# Nanobody substitutions against an actinomycete multiubiquitin domain

The starting design was a nanobody that sat with CDR2 and CDR3 against the strands and neighbouring loops of a multiubiquitin domain-containing protein from Actinomycetes, of which the sequence here may be a single domain.

Target: MTATASTVKGKPNTVINIHINDEHYKVTRGAMTGAELAQLAGVPVGNQLFLEVPGAGDDRPIAPAETVELKSGMRFYDVPVGNLG

Starting nanobody: QVQLQESGGGLVQAGGSLRLSCAASGRTSSIKIFGWFRQAPGKEREFVAAVPRKTPVTYYADSVKGRFTISRDNAKNTVFLQMNSLKPEDTAVYYCAGSRSYYFYLESEESYYWGKGTQVTVSS

Modelled complex:
Amino acid sequence: MTATASTVKGKPNTVINIHINDEHYKVTRGAMTGAELAQLAGVPVGNQLFLEVPGAGDDRPIAPAETVELKSGMRFYDVPVGNLG
Amino acid sequence: QVQLQESGGGLVQAGGSLRLSCAASGRTSSIKIFGWFRQAPGKEREFVAAVPRKTPVTYYADSVKGRFTISRDNAKNTVFLQMNSLKPEDTAVYYCAGSRSYYFYLESEESYYWGKGTQVTVSS
Repeated sequence: MTATASTVKGKPNTVINIHINDEHYKVTRGAMTGAELAQLAGVPVGNQLFLEVPGAGDDRPIAPAETVELKSGMRFYDVPVGNLG
Repeated sequence: QVQLQESGGGLVQAGGSLRLSCAASGRTSSIKIFGWFRQAPGKEREFVAAVPRKTPVTYYADSVKGRFTISRDNAKNTVFLQMNSLKPEDTAVYYCAGSRSYYFYLESEESYYWGKGTQVTVSS
């Protein structure tokens, strides 16, 4: 599934291609917060968003208020925290 | 393919501890989450604990919370289950599982990779 977010005026031809939960998103913004990324992907409230990081170490958690400078090829996912239900 | 091999099971007195290990081999990069399940005789297999490979987030069944700790060593493709304060009702075959999905709890368990199991017996 592909989704498009609005961009800041002045960067009309920049498309940034990211993945959230293995689904592709085309965005024209250079930065989004964790909350905005979660909303874009329909991530349930309270799940923890992560940015995949190369190598054996842990992936980077993304706080809801944290601004992420976006680059094509970034891959995000969320996991539930606490009890599964 | 992926192969999962458990070890560390055995016989232990109530109140005791055991540490289970699960070594993954083969095409292990497809595994996003490691988990432990258990099955007692005459009962359905039940979830015990899970951990995504690259996060500190962990999940536990209510029946084991506070007594069991799941952990992993990604460099060795190994997951562990430290079981403390064991009770006779913890007696079961314990299975290591690997899911290809971050949403393992939404998937049919037939889609997981499964180990052969290791017996844990807790005597009173």

All structures and effects were computed, and none was measured experimentally. Numbering runs sequentially along each chain, with no antibody scheme.

In CDR2, T55, P56 and V57 covered a hydrophobic patch formed by target F50, Y77 and V79, while binder K54 and R72 engaged the acidic target loop from V53 to D59. Binder Y59, K65, F104 and Y105 lined the target's C-terminal tail from P80 to L84. Binder Y102 met target E52 and Y77, and binder Y103 hydrogen-bonded to target N21 and D78. Each design was made from and compared with the baseline, the best design up to that point.

## Y102→R

Binder Y102, in CDR3, hydrogen-bonded to target E52 and leaned against Y77. Arginine there was predicted to be deleterious. No reliable pose emerged, but a positive charge near the glutamate apparently could not replace the phenol ring.

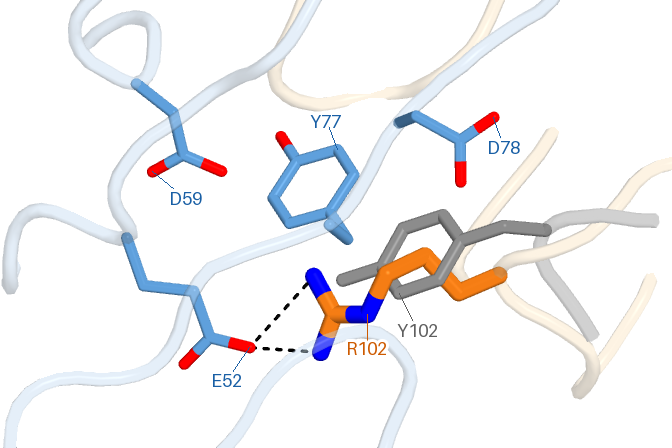
Y102→R, with the old side chain in gray, the new one in orange, and target E52, D59, Y77 and D78 in blue. The close-ups each come from a single predicted structure, whose polar contacts are dashed; the text follows the consensus of the predictions, so the two can differ.

## T55→W

In CDR2, T55 rested against target F50 and Y77. Its replacement by tryptophan was predicted to be strongly deleterious. The complex could not be modelled with confidence; the indole may have been too bulky for the site.

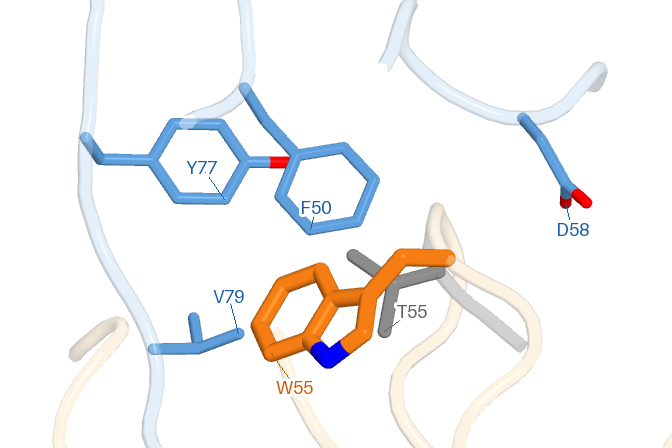
T55→W beside target F50, Y77 and V79.

## T55→H

Histidine next replaced the same threonine against target F50 and Y77. The predicted effect was strongly deleterious, and the binding geometry remained uncertain. A polar ring plausibly suited this patch poorly in both size and chemistry.

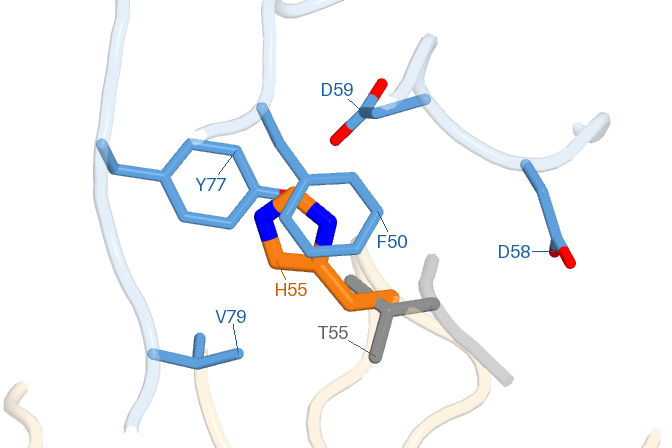
T55→H laid onto the baseline's pose, near target F50, Y77 and V79.

## Y102→G

Glycine removed the binder side chain that reached target E52 and Y77. This was predicted to be strongly deleterious. With no trustworthy pose, lost contacts and a more flexible CDR3 were only likely explanations.

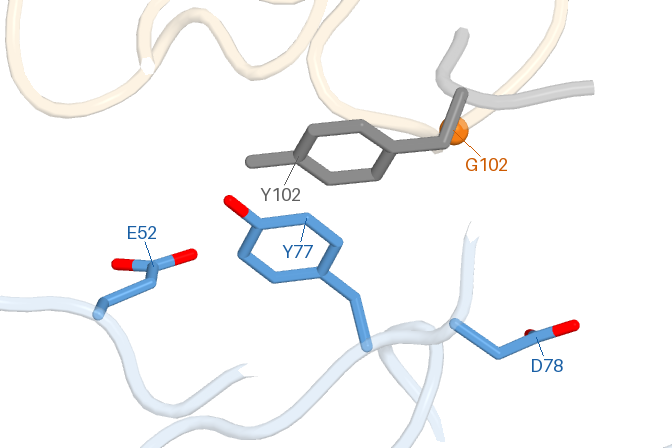
Y102→G with target E52, Y77 and D78.

## Y59→F

Y59 in CDR2 hydrogen-bonded to the backbone of target P80 and lay against P80 and L84. Phenylalanine, which lacks only the hydroxyl, was predicted to be deleterious. Its placement was unresolved, but so small a change suggested that the hydrogen bond mattered.

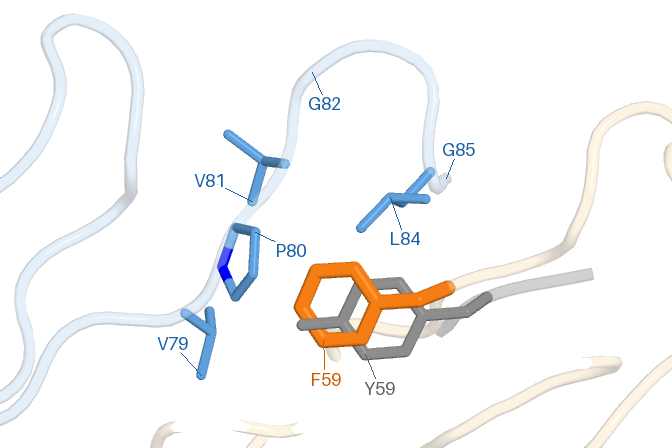
Y59→F alongside target V79, P80 and L84.

## T55→L

Leucine put an aliphatic side chain where binder T55 met target F50 and Y77. It was predicted to be deleterious and gave no dependable pose. All three replacements were larger than threonine and lacked its hydroxyl and β-branch, so any of those features could have mattered.

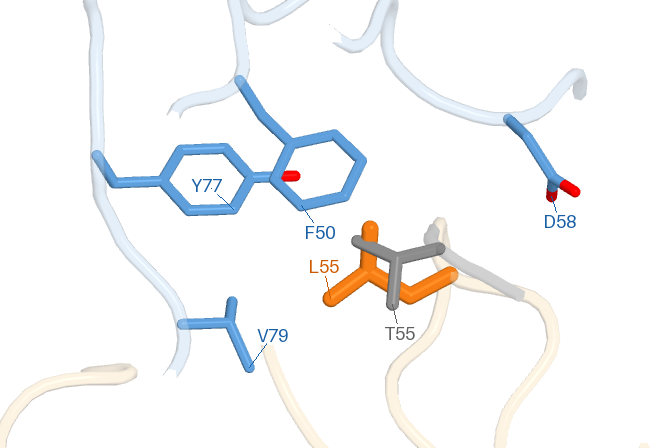
T55→L near target F50, Y77 and V79.

## Y102→S

Serine kept a hydroxyl at binder position 102 but removed the ring that spanned target E52 and Y77. The prediction was strongly deleterious. Although the structure was uncertain, serine was probably too short to reach either partner.

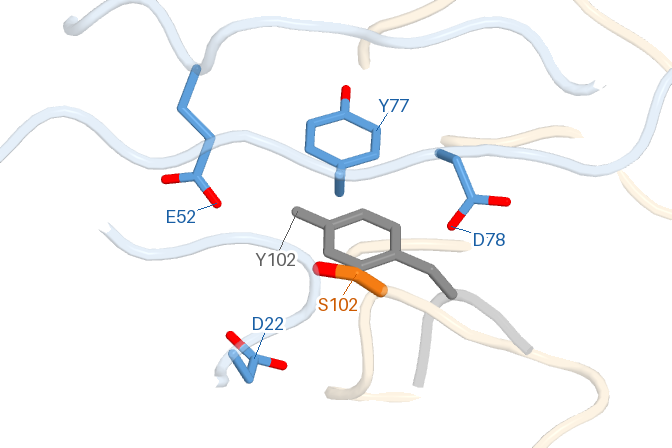
Y102→S among target D22, E52, Y77 and D78.

## V57→I

V57 in CDR2 touched target F50 and V79. Lengthening it to isoleucine was predicted to be beneficial, and this design became the baseline. I57 kept both partners, and its extra carbon probably filled the space between them better. Elsewhere, binder Y102 gained contact with target V79 but lost its hydrogen bond to E52, and binder Y103 fitted less closely against target N21.

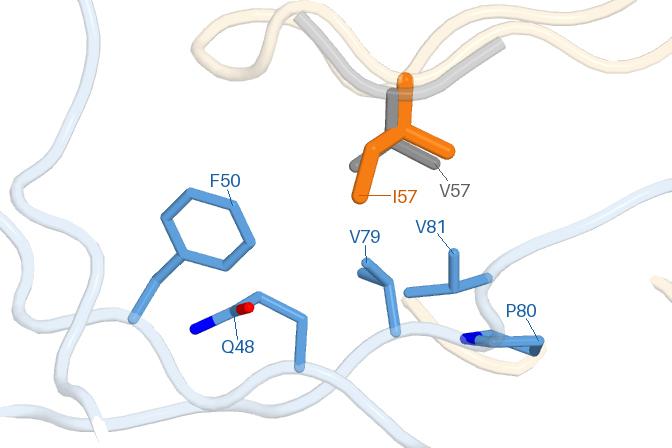
V57→I with target F50, V79 and P80.

## Y105→N

The ring of Y105 in CDR3 lay against target P80 and L84. Asparagine in its place was predicted to be deleterious. It made no lasting contact, presumably being too short and polar for these nonpolar partners. Contacts from binder N74 to target A56 and from binder Y102 to target V79 also disappeared.

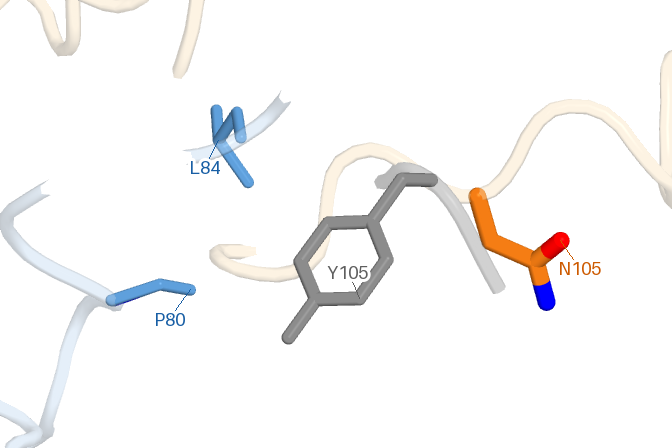
Y105→N beside target P80 and L84.

## P52→V

Binder P52, in CDR2, only grazed target V79. Valine was predicted to be strongly beneficial and was carried forward with I57 in the new baseline. V52 made fuller contact with target V79, likely extending the hydrophobic cover, and removing proline may also have let CDR2 settle differently. Binder F47 now reached target L84, binder Y102 regained its bond to target E52, and binder Y103 closed onto target N21 again, while binder N74 left target A56.

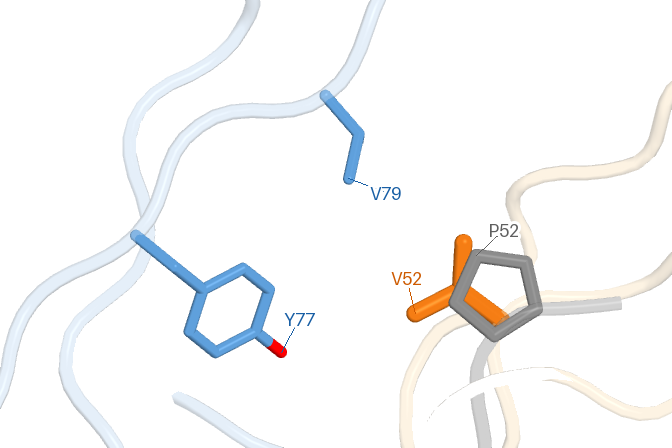
P52→V next to target Y77 and V79.

## I57→L

Binder I57 bridged target F50 and V79. Its isomer leucine was predicted to be deleterious. L57 kept F50 but lost V79, suggesting that the position of the branch mattered as well as hydrophobic volume.

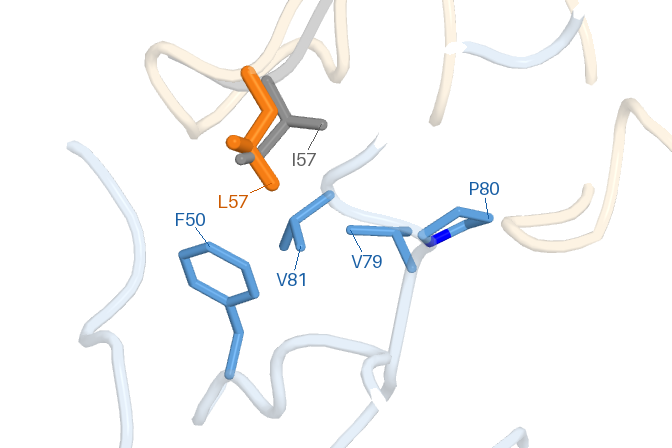
I57→L with target F50, V79, P80 and V81.

## K54→Y

K54 in CDR2 hydrogen-bonded to the backbones of target V53, G55 and G57 and formed a salt bridge with target D59. For tyrosine, the predicted effect was deleterious. Y54 lay against target A56 and D59 and kept the main-chain bond to D59, but the lysine's polar side-chain interactions vanished, and binder F47 left target L84. The loop's carbonyls and carboxylate seemed to favor an ammonium group.

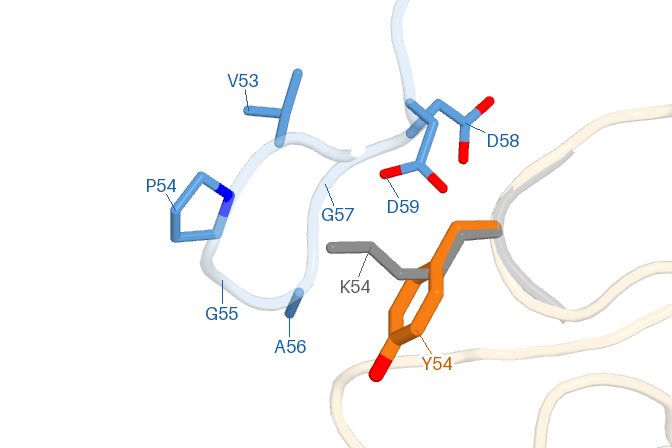
K54→Y at the target loop from V53 to D59.

## V52→W

Tryptophan replaced binder V52 against target V79, a substitution predicted to be strongly deleterious. W52 still touched V79, but binder F47, K65 and Y102 lost their contacts with target L84, N83 and V79, respectively. The large ring probably pushed the surrounding interface out of position.

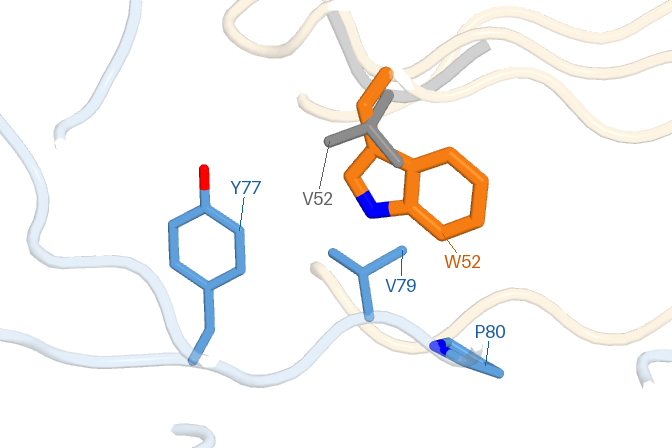
V52→W near target Y77, V79 and P80.

## Y59→I

Binder Y59 held the backbone of target P80 and covered P80 and L84. Isoleucine was predicted to be strongly deleterious here. It retained only L84, and binder Y102 slipped off target V79. A shorter side chain without a hydroxyl apparently could not secure the tail at P80.

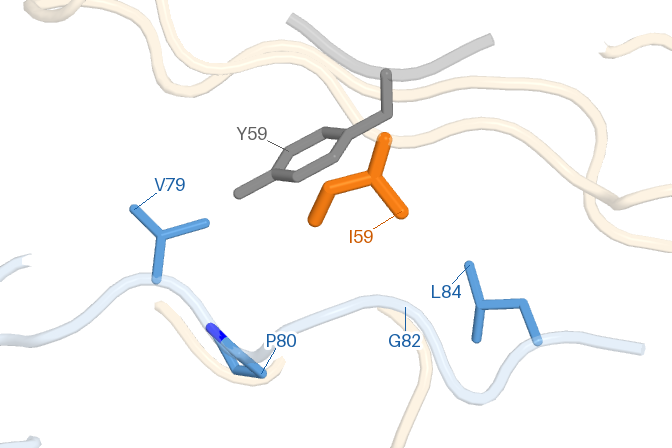
Y59→I beside target V79, P80, G82 and L84.

## F104→Y

F104 in CDR3 made a nonpolar contact with target L84. Adding a hydroxyl was predicted to be deleterious. Y104 had no persistent partner, and binder F47 and K65 let go of target L84 and N83. The hydroxyl may have been hard to accommodate in this hydrophobic corner.

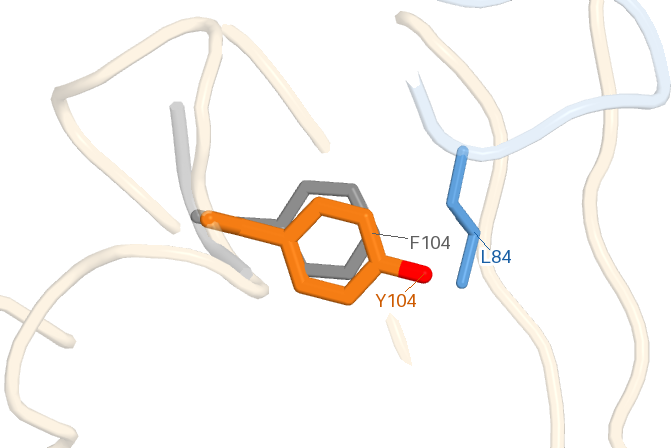
F104→Y with target L84.

## Y102→G

Glycine was tried again at binder Y102, which now touched target V79 as well as E52 and Y77. It was again predicted to be strongly deleterious. G102 merely brushed target D78, V79 and P80, and binder Y103 and K65 lost their bonds to target N21 and N83. Binder K32 took up target E52 and Y77, but that did not appear to compensate for the ring.

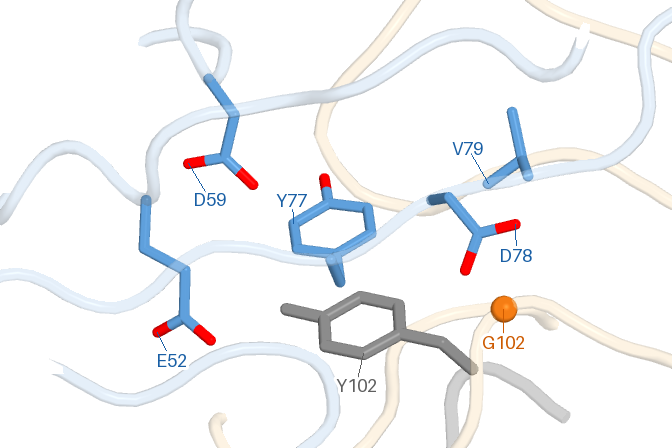
Y102→G among target E52, Y77, D78 and V79.

## I57→D

Aspartate introduced a charge where binder I57 met target F50 and V79. The design was predicted to be strongly deleterious. D57 kept only V79, and binder Y59 shifted from target L84 toward G82 as other nearby contacts loosened. Desolvating a carboxylate against this nonpolar patch was probably costly.

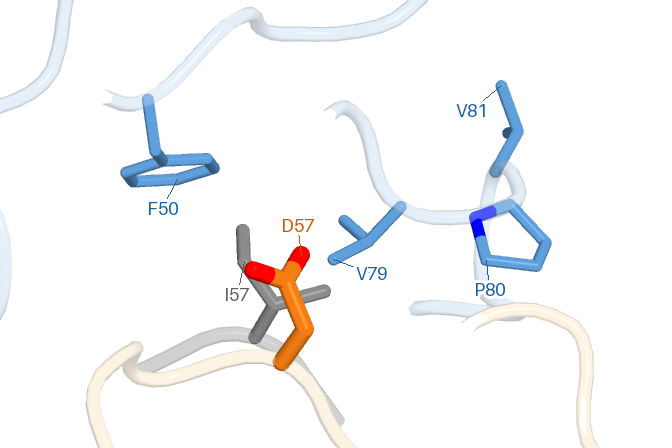
I57→D near target F50, V79, P80 and V81.

## I57→Y

Tyrosine then replaced the same isoleucine over target F50 and V79. Its effect was predicted to be deleterious, even though Y57 kept both and also reached target Q48, P80, V81, G82 and L84. Binder F47 and Y105 both lost target L84, so the ring may have gained its contacts by disturbing the tail.

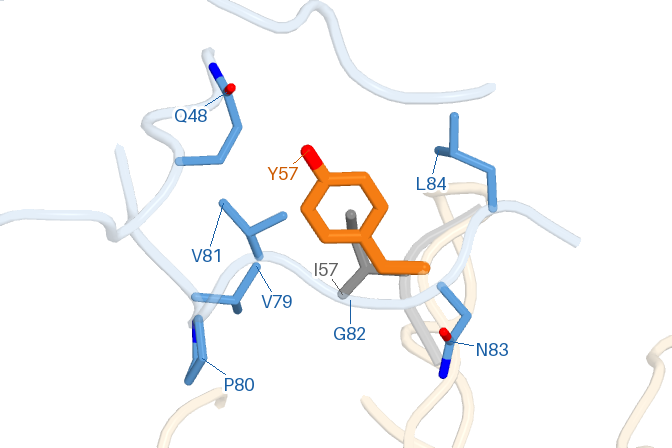
I57→Y with target Q48 and the stretch from V79 to L84.

## Y59→F

On the current baseline, phenylalanine again removed the hydroxyl linking binder Y59 to the backbone of target P80. This time it was predicted to be strongly deleterious. F59 touched target V79 and P80 but lost the hydrogen bond and L84, while binder F47 and Y102 lost target L84 and V79. The hydroxyl likely held ring and tail in register.

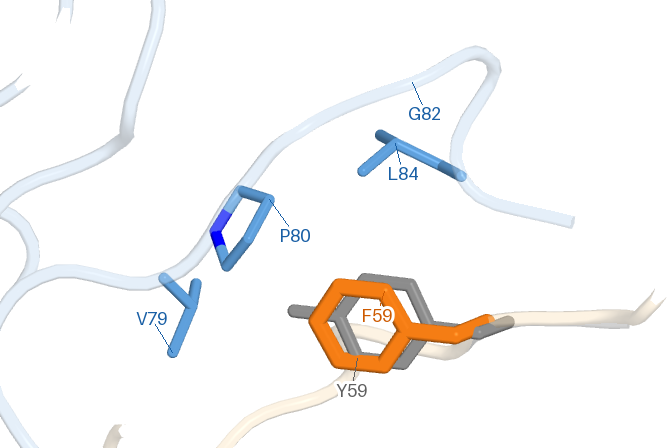
Y59→F beside target V79, P80, G82 and L84.

## The final design

The best design carried V57→I and P52→V. Together they were predicted to be strongly beneficial relative to the start, and the interface was modelled with confidence.

Final nanobody: QVQLQESGGGLVQAGGSLRLSCAASGRTSSIKIFGWFRQAPGKEREFVAAVVRKTPITYYADSVKGRFTISRDNAKNTVFLQMNSLKPEDTAVYYCAGSRSYYFYLESEESYYWGKGTQVTVSS

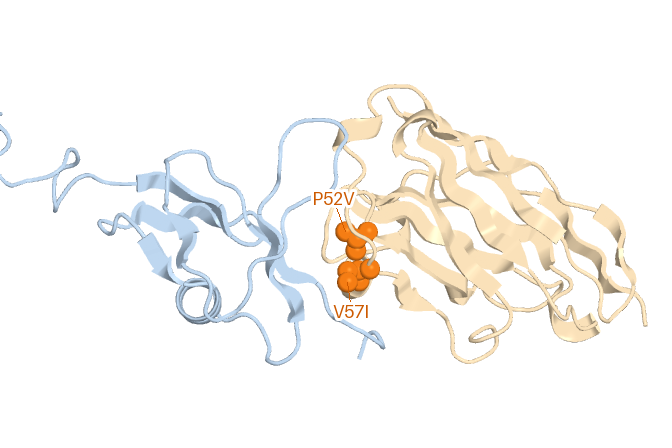
The whole final complex, with the target in pale blue, the binder in pale orange, and binder V52 and I57 as orange spheres.

## What this target wants from a binder

Over target F50, Y77 and V79, the predictions favored compact, β-branched binder residues: valine at 52, threonine at 55 and isoleucine at 57. Both gains came from modest adjustments to this fit.

Around that patch, they favored binder tyrosines at 59 and 102, each combining a ring contact with a hydrogen bond, to the target P80 backbone and target E52 respectively. Binder K54 suited the acidic loop, and binder F104 and Y105 supplied aromatic surface for the tail. Binder F47, K65, R72 and Y103 also made contacts in the final model but were never varied.

The predictions argued against bulky rings at binder positions 52, 55 and 57, leucine at 55 or 57, and a negative charge at 57. They also disfavored giving up the charge at 54, the hydroxyl at 59 or the rings at 102 and 105, and adding a hydroxyl at 104. A side chain that touched more of the target was no improvement when its neighbours lost their hold.